# Mutating a nanobody against a Fis family transcriptional regulator

Target, a Fis family transcriptional regulator from Gammaproteobacteria: MKKTDKKIENAIRIALTEVCDLALDEVPGFKWITHFVNYDAFPGSLIVVCVFATKSDLASALSTHHDDFLRTLITNKLSAANIQCKDSQQYVRFDSEETWEVQRYRLH

Starting nanobody (numbered sequentially, not by an antibody scheme): QVQLQESGGGLVQPGGSLRLSCSASGSISNFYDMGWYRQALGKQRELVANIDIGGLTDYIDSVKGRFTISRDNAKNMVYLQMNSLKPEDTAVYFCNAGLYYRIGKPPDDDYWGQGTQVTVSS

A model of the two together, with the target as the first chain:
Amino acid sequence: MKKTDKKIENAIRIALTEVCDLALDEVPGFKWITHFVNYDAFPGSLIVVCVFATKSDLASALSTHHDDFLRTLITNKLSAANIQCKDSQQYVRFDSEETWEVQRYRLH
Amino acid sequence: QVQLQESGGGLVQPGGSLRLSCSASGSISNFYDMGWYRQALGKQRELVANIDIGGLTDYIDSVKGRFTISRDNAKNMVYLQMNSLKPEDTAVYFCNAGLYYRIGKPPDDDYWGQGTQVTVSS
Repeated sequence: MKKTDKKIENAIRIALTEVCDLALDEVPGFKWITHFVNYDAFPGSLIVVCVFATKSDLASALSTHHDDFLRTLITNKLSAANIQCKDSQQYVRFDSEETWEVQRYRLH
Repeated sequence: QVQLQESGGGLVQPGGSLRLSCSASGSISNFYDMGWYRQALGKQRELVANIDIGGLTDYIDSVKGRFTISRDNAKNMVYLQMNSLKPEDTAVYFCNAGLYYRIGKPPDDDYWGQGTQVTVSS
């Protein structure tokens, strides 16, 4: 991993920690957040996944527009860290612990 | 399939040092988090040290300044240098690796080693 990739990785993790702290307070059913990236294709390869406790919690969050809230929050926190991603509809994903499979998101 | 195996445990006097090694049977370059947990007799397993894919380290407060984690992706190795050992450090130490991390919840689908005993007694 290149020195610049390590800096970006650390910045993403810090930004997403801030997102998680706010989301745990603001978004019912939200449980945790993670990211996946291939730095050979950054920033286009960046995937941020927000995971809810259940499929029902996710469905409720979508019906109350908490997906839009999370997309905006994530984009803002990444932008504050100088990480500009083109389309949050594509790079922000939603899942639940009931449907979680890491292989869905694993790069390469 | 990755398998993890610890080595370097043993009996040591207080104030002594040990270096734990964890070898992986496959490439560790794809693992986001690698770390060491410990479990003392009658207690729950606890995090000791973690190192992420970017090299960012984290330690439980009781070992800060005494323990150092490192990873060598080329050799498929993770190390824990343990200095100034105390009787409270006595535990089975487990190597851990995960393909992804969770902010907000500890991982529960990670790979684990079998453990190596560290005993610190006079």

All structures and binding effects described here were computed, not measured in a laboratory.

## Mutant 1

The starting nanobody served as the template, the best design so far. Its first mutations were Tyr32 to Phe in CDR1 and Gly104 to Phe in CDR3. Tyr32 had hydrogen-bonded to target Glu9, while Gly104 grazed target Cys20, Lys31 and Trp32. The pair was predicted to be deleterious and was discarded. No reliable binding pose emerged, perhaps because a hydroxyl was lost or a ring crowded the glycine's position.

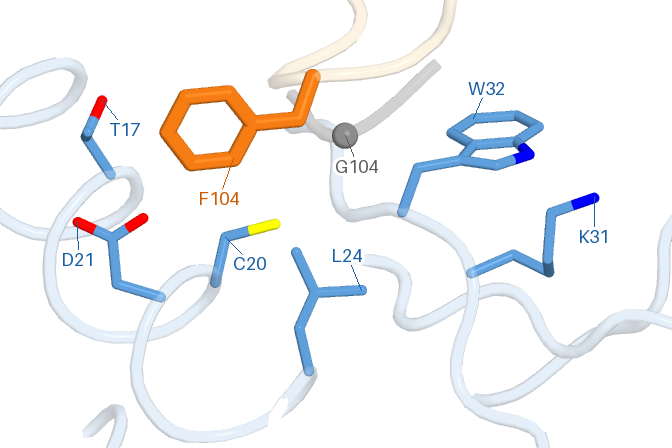
Gly104 to Phe near target Cys20, Lys31 and Trp32, with the old side chain gray, the new one orange and target residues blue. Only one of the repeated predictions is pictured each time, with dashes for its possible hydrogen bonds; some don't hold up in repeat predictions, and the text doesn't count them.

## Mutant 2

CDR3 received Tyr101 to Asp, Ile103 to Glu and Gly104 to Asn. Tyr101 had packed against target Arg13 and hydrogen-bonded to Thr34 and His35, and Ile103 lay against target Leu16, Thr17, Cys20 and Ile33. The predicted effect was negative, and the pose was uncertain. Placing a charge in the largely nonpolar site around Ile103 was plausibly costly.

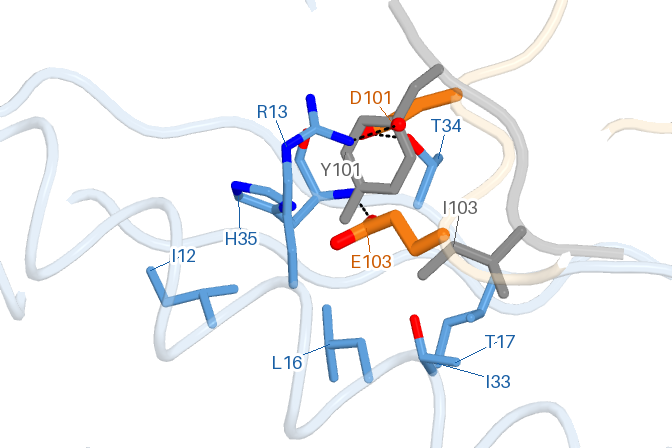
Ile103 to Glu and Tyr101 to Asp, with target Arg13, Leu16, Ile33 and His35.

## Mutant 3

Tyr32 to Leu, at the contact with target Glu9, accompanied Asp109 to Glu, at a CDR3 position with no lasting contact. Together they were predicted to be deleterious. The complex could not be modelled reliably, but leucine, like phenylalanine, lacks tyrosine's hydrogen-bonding hydroxyl, which may have mattered.

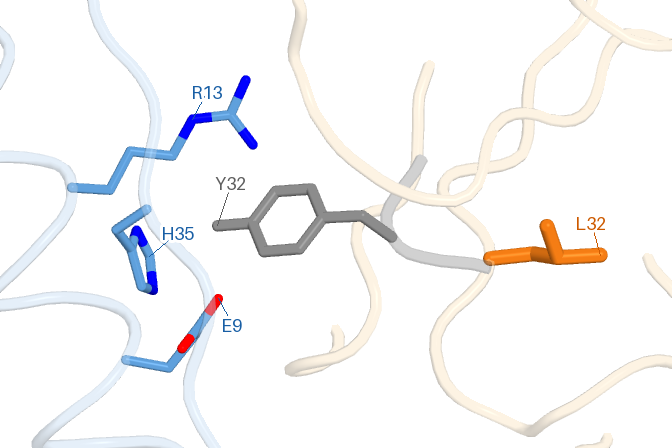
Tyr32 to Leu, overlaid on the template's pose, with target Glu9, Arg13 and His35.

## Mutant 4

This mutant combined Tyr100 to Ala, Arg102 to Val and Lys105 to Arg. All three original residues touched target Trp32. Tyr100 also met target Phe36, Trp100 and Val102, and Lys105 formed a salt bridge with target Glu97. The predicted effect was negative, with no dependable pose. The smaller side chains probably left the target's aromatic patch poorly covered.

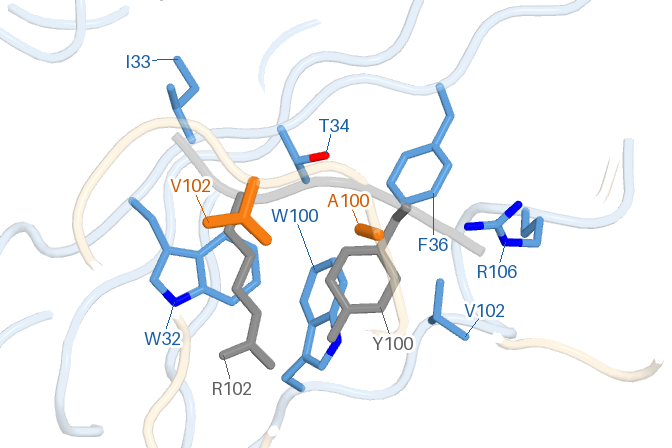
Tyr100 to Ala and Arg102 to Val, with target Trp32, Phe36 and Trp100.

## Mutant 5

Leu99 to Asp was paired with Lys105 to Trp. Leu99 had rested on target Val102, and Lys105 on target Trp32 beside its Glu97 partner. The combination was predicted to be strongly beneficial and became the template.

Asp99 lay at the edge of contact with target Arg106. Trp105 packed against target Lys31, and their backbones formed a hydrogen bond. Elsewhere, binder Asp108 gained a salt bridge to target Lys31 and a backbone hydrogen bond to Glu97, and binder Tyr32 now bonded to target Arg13. Some packing on target Phe36 and Ile33 was lost. Closer pairing with the target strand and better charge matching may explain the gain, although neither mutation was tested alone.

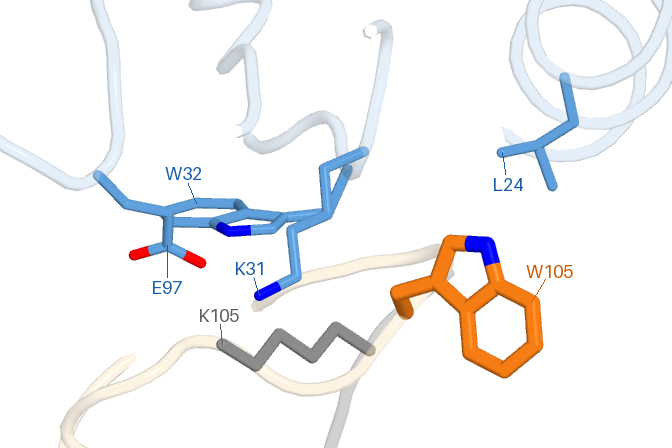
Lys105 to Trp, with target Leu24, Lys31, Trp32 and Glu97.

## Mutant 6

The new template received Tyr32 to Trp, Ile103 to Glu and Gly104 to Leu. Tyr32 had bonded to target Arg13, Ile103 packed against the same helix, and Gly104 brushed the neighboring strand. The predicted effect was strongly negative. No trustworthy pose was found, possibly because charge and bulk together disturbed the tip of CDR3.

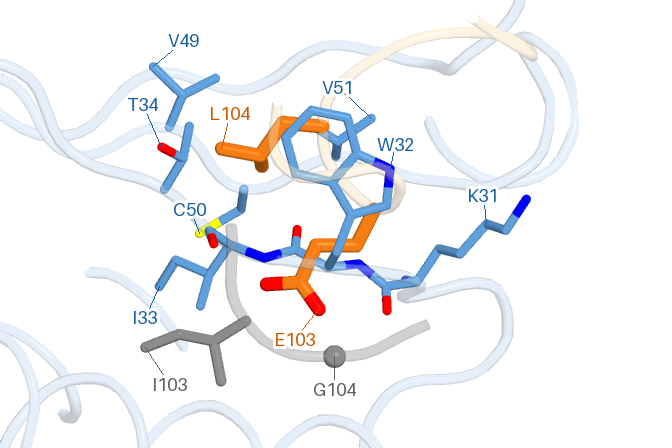
Ile103 to Glu and Gly104 to Leu, overlaid on the template's pose, with target Lys31, Trp32 and Ile33.

## Mutant 7

Three tyrosines changed: Tyr32 to Asp, Tyr100 to Trp and Tyr101 to Leu. They had contacted, respectively, target Arg13, the patch around target Trp100, and target Arg13, Thr34 and His35. This set was predicted to be highly deleterious, leaving the pose undefined. Tryptophan may have been too large at position 100, but its effect could not be separated from the others.

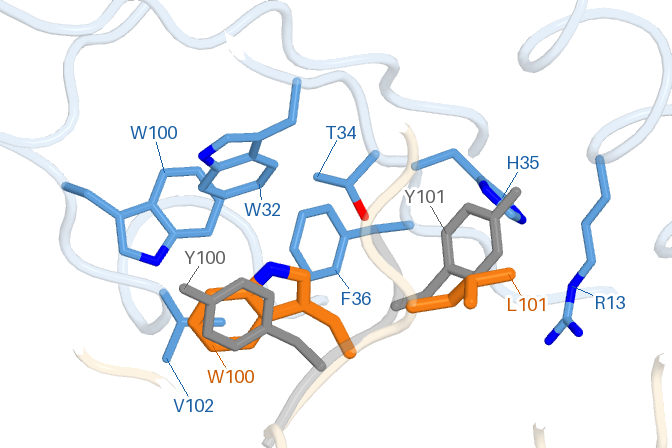
Tyr100 to Trp and Tyr101 to Leu, with target Trp32, Thr34, His35 and Trp100.

## Mutant 8

Leu56 to Glu in CDR2 joined Tyr100 to Met and Ile103 to Ser. Leu56 had leaned on target Arg13, Tyr100 on the aromatic patch, and Ile103 on target Leu16, Thr17 and Cys20. A large negative effect was predicted. The nanobody had no well-defined placement, plausibly because nonpolar packing was reduced at several sites.

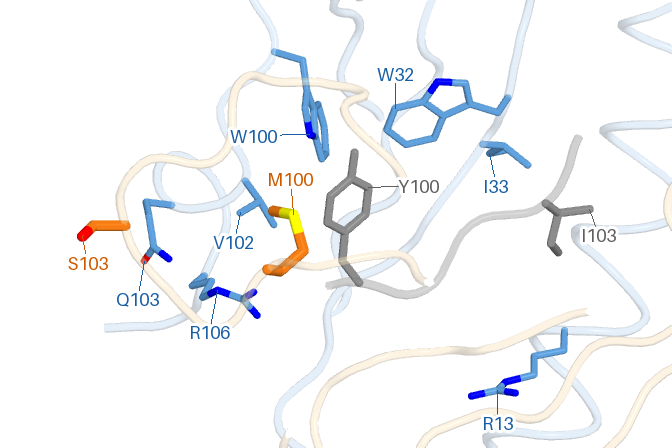
Ile103 to Ser and Tyr100 to Met, overlaid on the template's pose, with target Trp32, Ile33 and Trp100.

## Mutant 9

Ile103 to Val shortened the side chain facing target Leu16, Thr17 and Cys20, while Asp109 to Tyr replaced a residue that scarcely reached target Trp100. The pair was predicted to be strongly deleterious. No reliable pose resulted, and the template's contacts did not explain so large a loss.

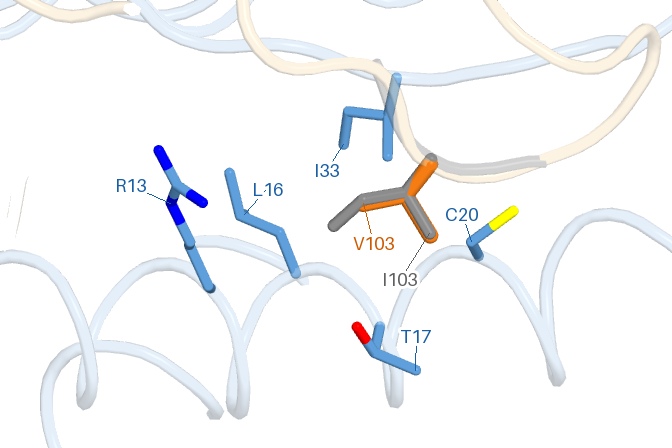
Ile103 to Val, with target Leu16, Thr17, Cys20 and Ile33.

## Mutant 10

Asp52 to Phe in CDR2 was combined with Ile103 to Val and Trp105 to Lys. Asp52 had formed a salt bridge with target Arg13, Ile103 packed on the target helix, and Trp105 lay against target Lys31. The predicted effect was positive, and this mutant became the template.

Phe52 packed against target Glu9 and Arg13, and binder Asp33 took over the salt bridge. Binder Ile53 gained contacts with target Met1 and Glu9. Val103 touched target Thr17, Cys20 and Ile33, the restored Lys105 touched target Leu24 and Lys31, and both positions kept their backbone hydrogen bonds. The bonds that binder Tyr32 and Asp108 had gained in mutant 5 disappeared.

The benefit may have come from adding packing on the helix while Arg13 still had an acidic partner. Valine had also been present in mutant 9, so its effect evidently depended on context or was outweighed by accompanying mutations.

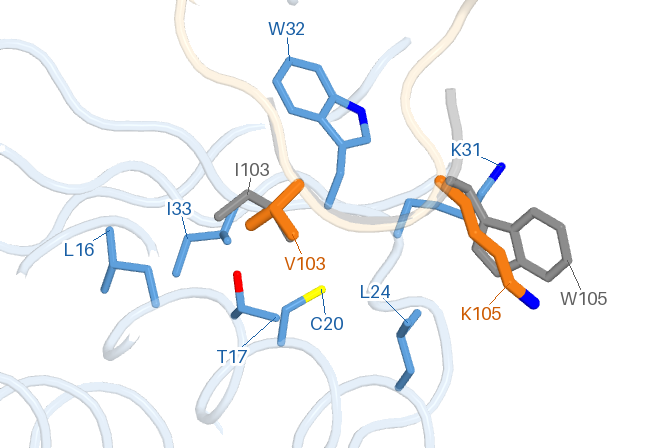
Ile103 to Val and Trp105 to Lys, with target Cys20, Leu24, Lys31 and Ile33.

## Mutant 11

Asp33 to Ser in CDR1 altered the partner of target Arg13. Tyr100 to Phe altered the ring lying against target Trp32, Phe36, Trp100 and Val102. The predicted effect was strongly negative, with no convincing pose. Loss of the salt bridge, the hydroxyl or both could have been responsible.

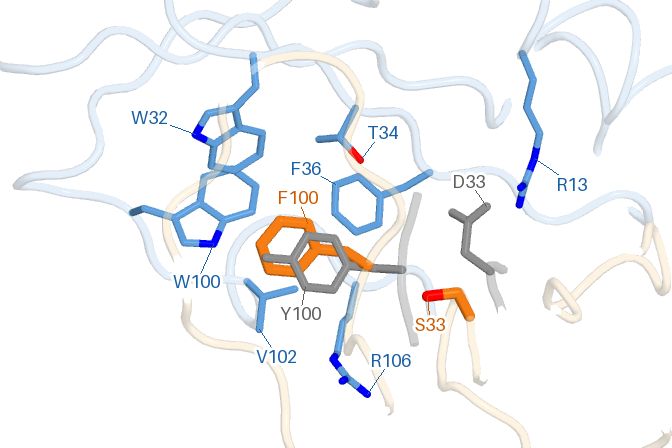
Tyr100 to Phe and Asp33 to Ser, with target Arg13, Trp32, Phe36 and Trp100.

## Mutant 12

The same two contacts were changed by Asp33 to Ile and Tyr100 to Leu, along with Asn50 to Gly, at a CDR2 residue that skimmed target Arg13. These were predicted to be highly deleterious. The pose was unresolved, perhaps because both charge pairing and aromatic packing were removed.

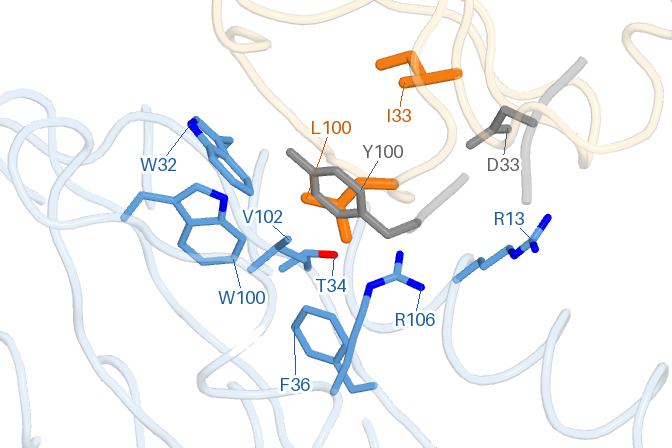
Tyr100 to Leu and Asp33 to Ile, with target Arg13, Trp32, Phe36 and Trp100.

## Mutant 13

This mutant carried Ile53 to Glu, Val103 to Met and Gly104 to Trp. Ile53 had touched target Met1 and Glu9, Val103 sat between target helix and strand, and Gly104 lay close by. A large negative effect was predicted, without a credible pose. Repulsion from Glu9 and crowding at the CDR3 tip were both possible causes.

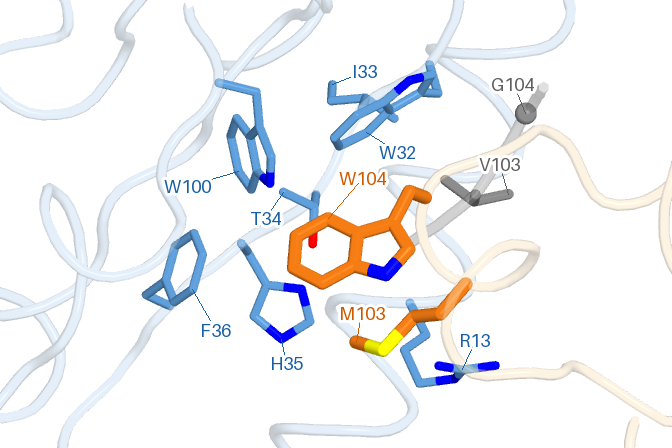
Val103 to Met and Gly104 to Trp, with target Trp32, Ile33 and Thr34.

## Mutant 14

Phe52 to Asp, Leu56 to Ile and Tyr100 to Asp were made together. Phe52 had covered target Glu9 and Arg13, Leu56 target Asn10 and Ile14, and Tyr100 the aromatic patch. The set was predicted to be strongly deleterious, and no firm pose emerged. Since earlier templates had accommodated Asp52, the charge at position 100 was the likelier cause.

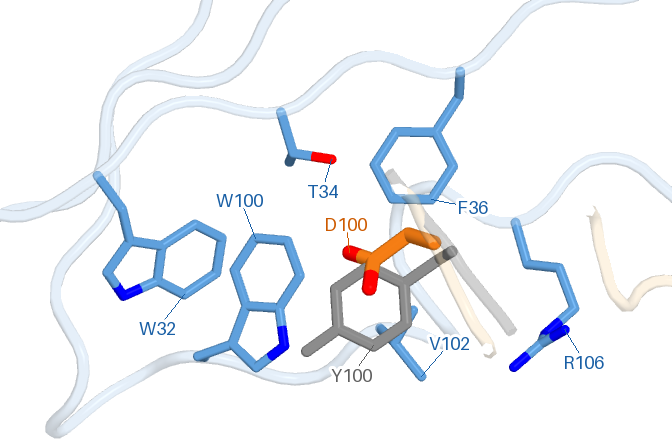
Tyr100 to Asp, with target Trp32, Phe36, Trp100 and Val102.

## Mutant 15

Gly55 to Phe, at a CDR2 position in slight contact with target Asn10, accompanied Tyr100 to Phe on the aromatic patch. The predicted effect was strongly negative, and the pose was indeterminate. The resemblance to mutant 11 suggested a role for the tyrosine hydroxyl, although replacing glycine could also have distorted CDR2.

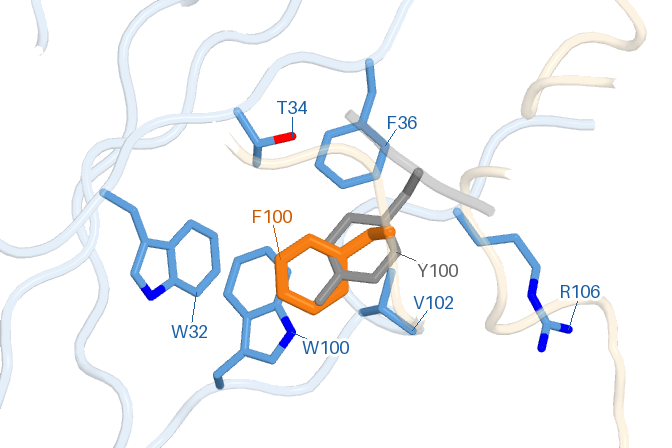
Tyr100 to Phe, with target Trp32, Phe36, Trp100 and Val102.

## Mutant 16

Tyr100 to Val and Tyr101 to Lys replaced neighboring rings, the first on the aromatic patch and the second against target Arg13, Leu16, Thr34 and His35. They were predicted to be highly deleterious and gave no reliable pose. Valine probably covered too little surface, and lysine may have repelled Arg13.

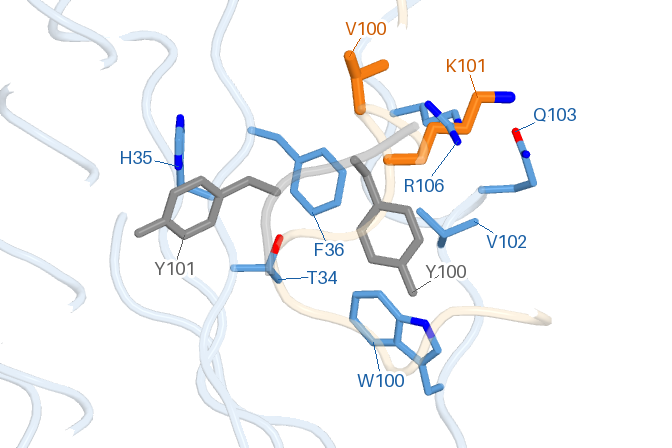
Tyr101 to Lys and Tyr100 to Val, overlaid on the template's pose, with target Thr34, His35, Phe36 and Trp100.

## Mutant 17

Tyr100 to Met, Val103 to Glu and Lys105 to Glu changed residues packed, respectively, on the aromatic patch, on target Thr17, Cys20 and Ile33, and on target Leu24 and Lys31. The predicted effect was large and negative. The pose was again uncertain, as with every Glu103 mutant, consistent with that site disfavoring charge.

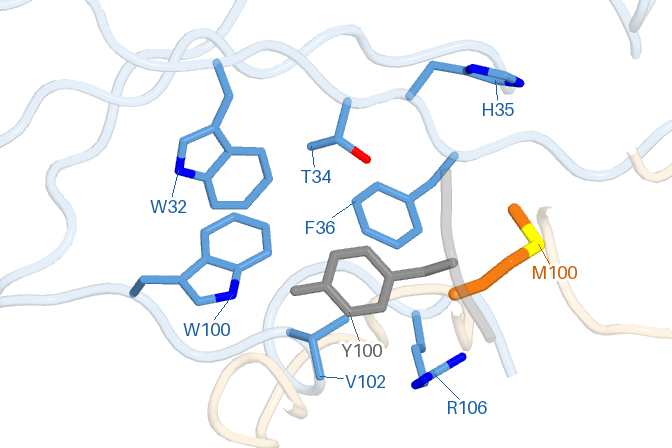
Tyr100 to Met, overlaid on the template's pose, with target Trp32, Phe36 and Trp100.

## Mutant 18

The mutations were Leu56 to Asn, Tyr101 to Leu and Arg102 to Leu. Leu56 had contacted target Asn10 and Ile14, Tyr101 spanned target helix and strand, and Arg102 rested on target Trp32. The combination was predicted to be strongly deleterious, with no dependable pose. Lost packing or the loss of a polar group at position 101 may have contributed.

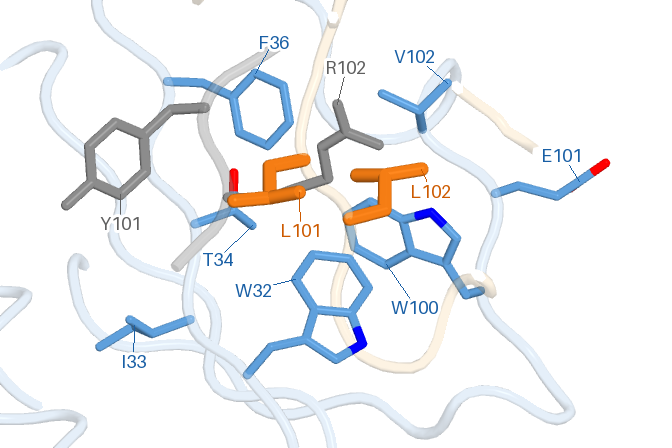
Tyr101 to Leu and Arg102 to Leu, with target Trp32, Ile33 and Thr34.

## Mutant 19

Tyr101 to Glu was paired with Asp109 to Tyr. Tyr101 had packed against target Arg13, Leu16, Thr34 and His35, whereas Asp109 made no persistent contact. The pair was predicted to be neutral, and the template was retained.

Glu101 kept the backbone hydrogen bond to target Thr34, bonded to His35 and formed a salt bridge with Arg13, but lay near the like-charged target Glu9. Binder Asp33 lost its own bridge to Arg13, while binder Tyr32 packed on that arginine and binder Lys105 paired with target Glu97. Tyr109 stayed clear of the target. The gains and losses appeared to cancel.

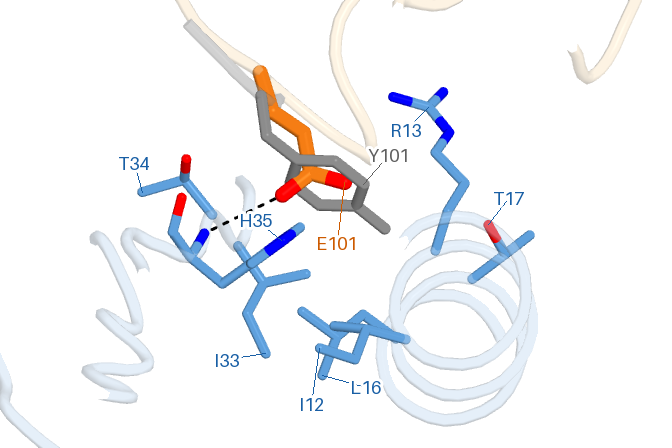
Tyr101 to Glu, with target Arg13, Leu16, Thr34 and His35.

## The final design and the target's preferences

Mutant 10 was the best design, with a confidently modelled interface and a predicted effect on binding that was strongly positive relative to the start. Its net mutations were Asp52 to Phe, Leu99 to Asp and Ile103 to Val.

Final sequence: QVQLQESGGGLVQPGGSLRLSCSASGSISNFYDMGWYRQALGKQRELVANIFIGGLTDYIDSVKGRFTISRDNAKNMVYLQMNSLKPEDTAVYFCNAGDYYRVGKPPDDDYWGQGTQVTVSS

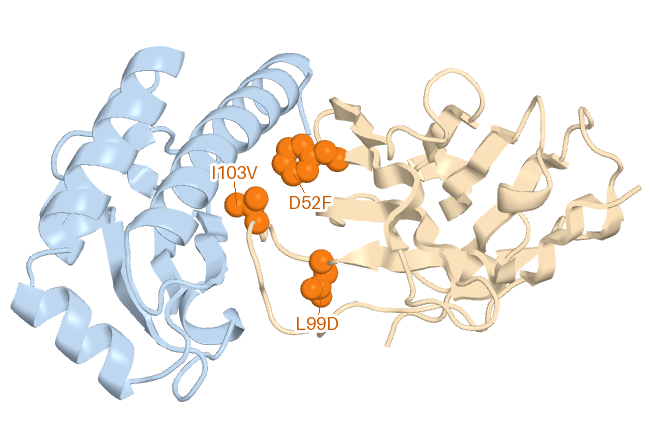
The final complex, with the target pale blue, the binder pale orange and side chains that differ from the start as orange spheres.

The predictions favored a CDR3 running along the target strand, with backbone hydrogen bonds from binder positions 101, 103 and 105 to target Thr34, Ile33 and Lys31. Tyrosine was preferred at position 100, against target Trp32, Phe36, Trp100 and Val102, with binder Arg102, Pro106 and Pro107 also covering Trp32. Position 103 suited a branched nonpolar residue, valine or isoleucine. Position 101 accepted tyrosine or glutamate, both long enough to offer a polar group to target His35, and position 105 accepted lysine or tryptophan.

On the helix, the predictions favored nonpolar packing from binder Phe52, Ile53 and Leu56, with an acidic partner for target Arg13, supplied by Asp33. Binder Asp99 likewise formed a salt bridge with target Arg106 in the final model.

They disfavored replacing binder Tyr100 or Tyr32, placing charge at position 103, and enlarging Gly104. Every mutant carried several mutations, so these preferences remained inferences from combinations.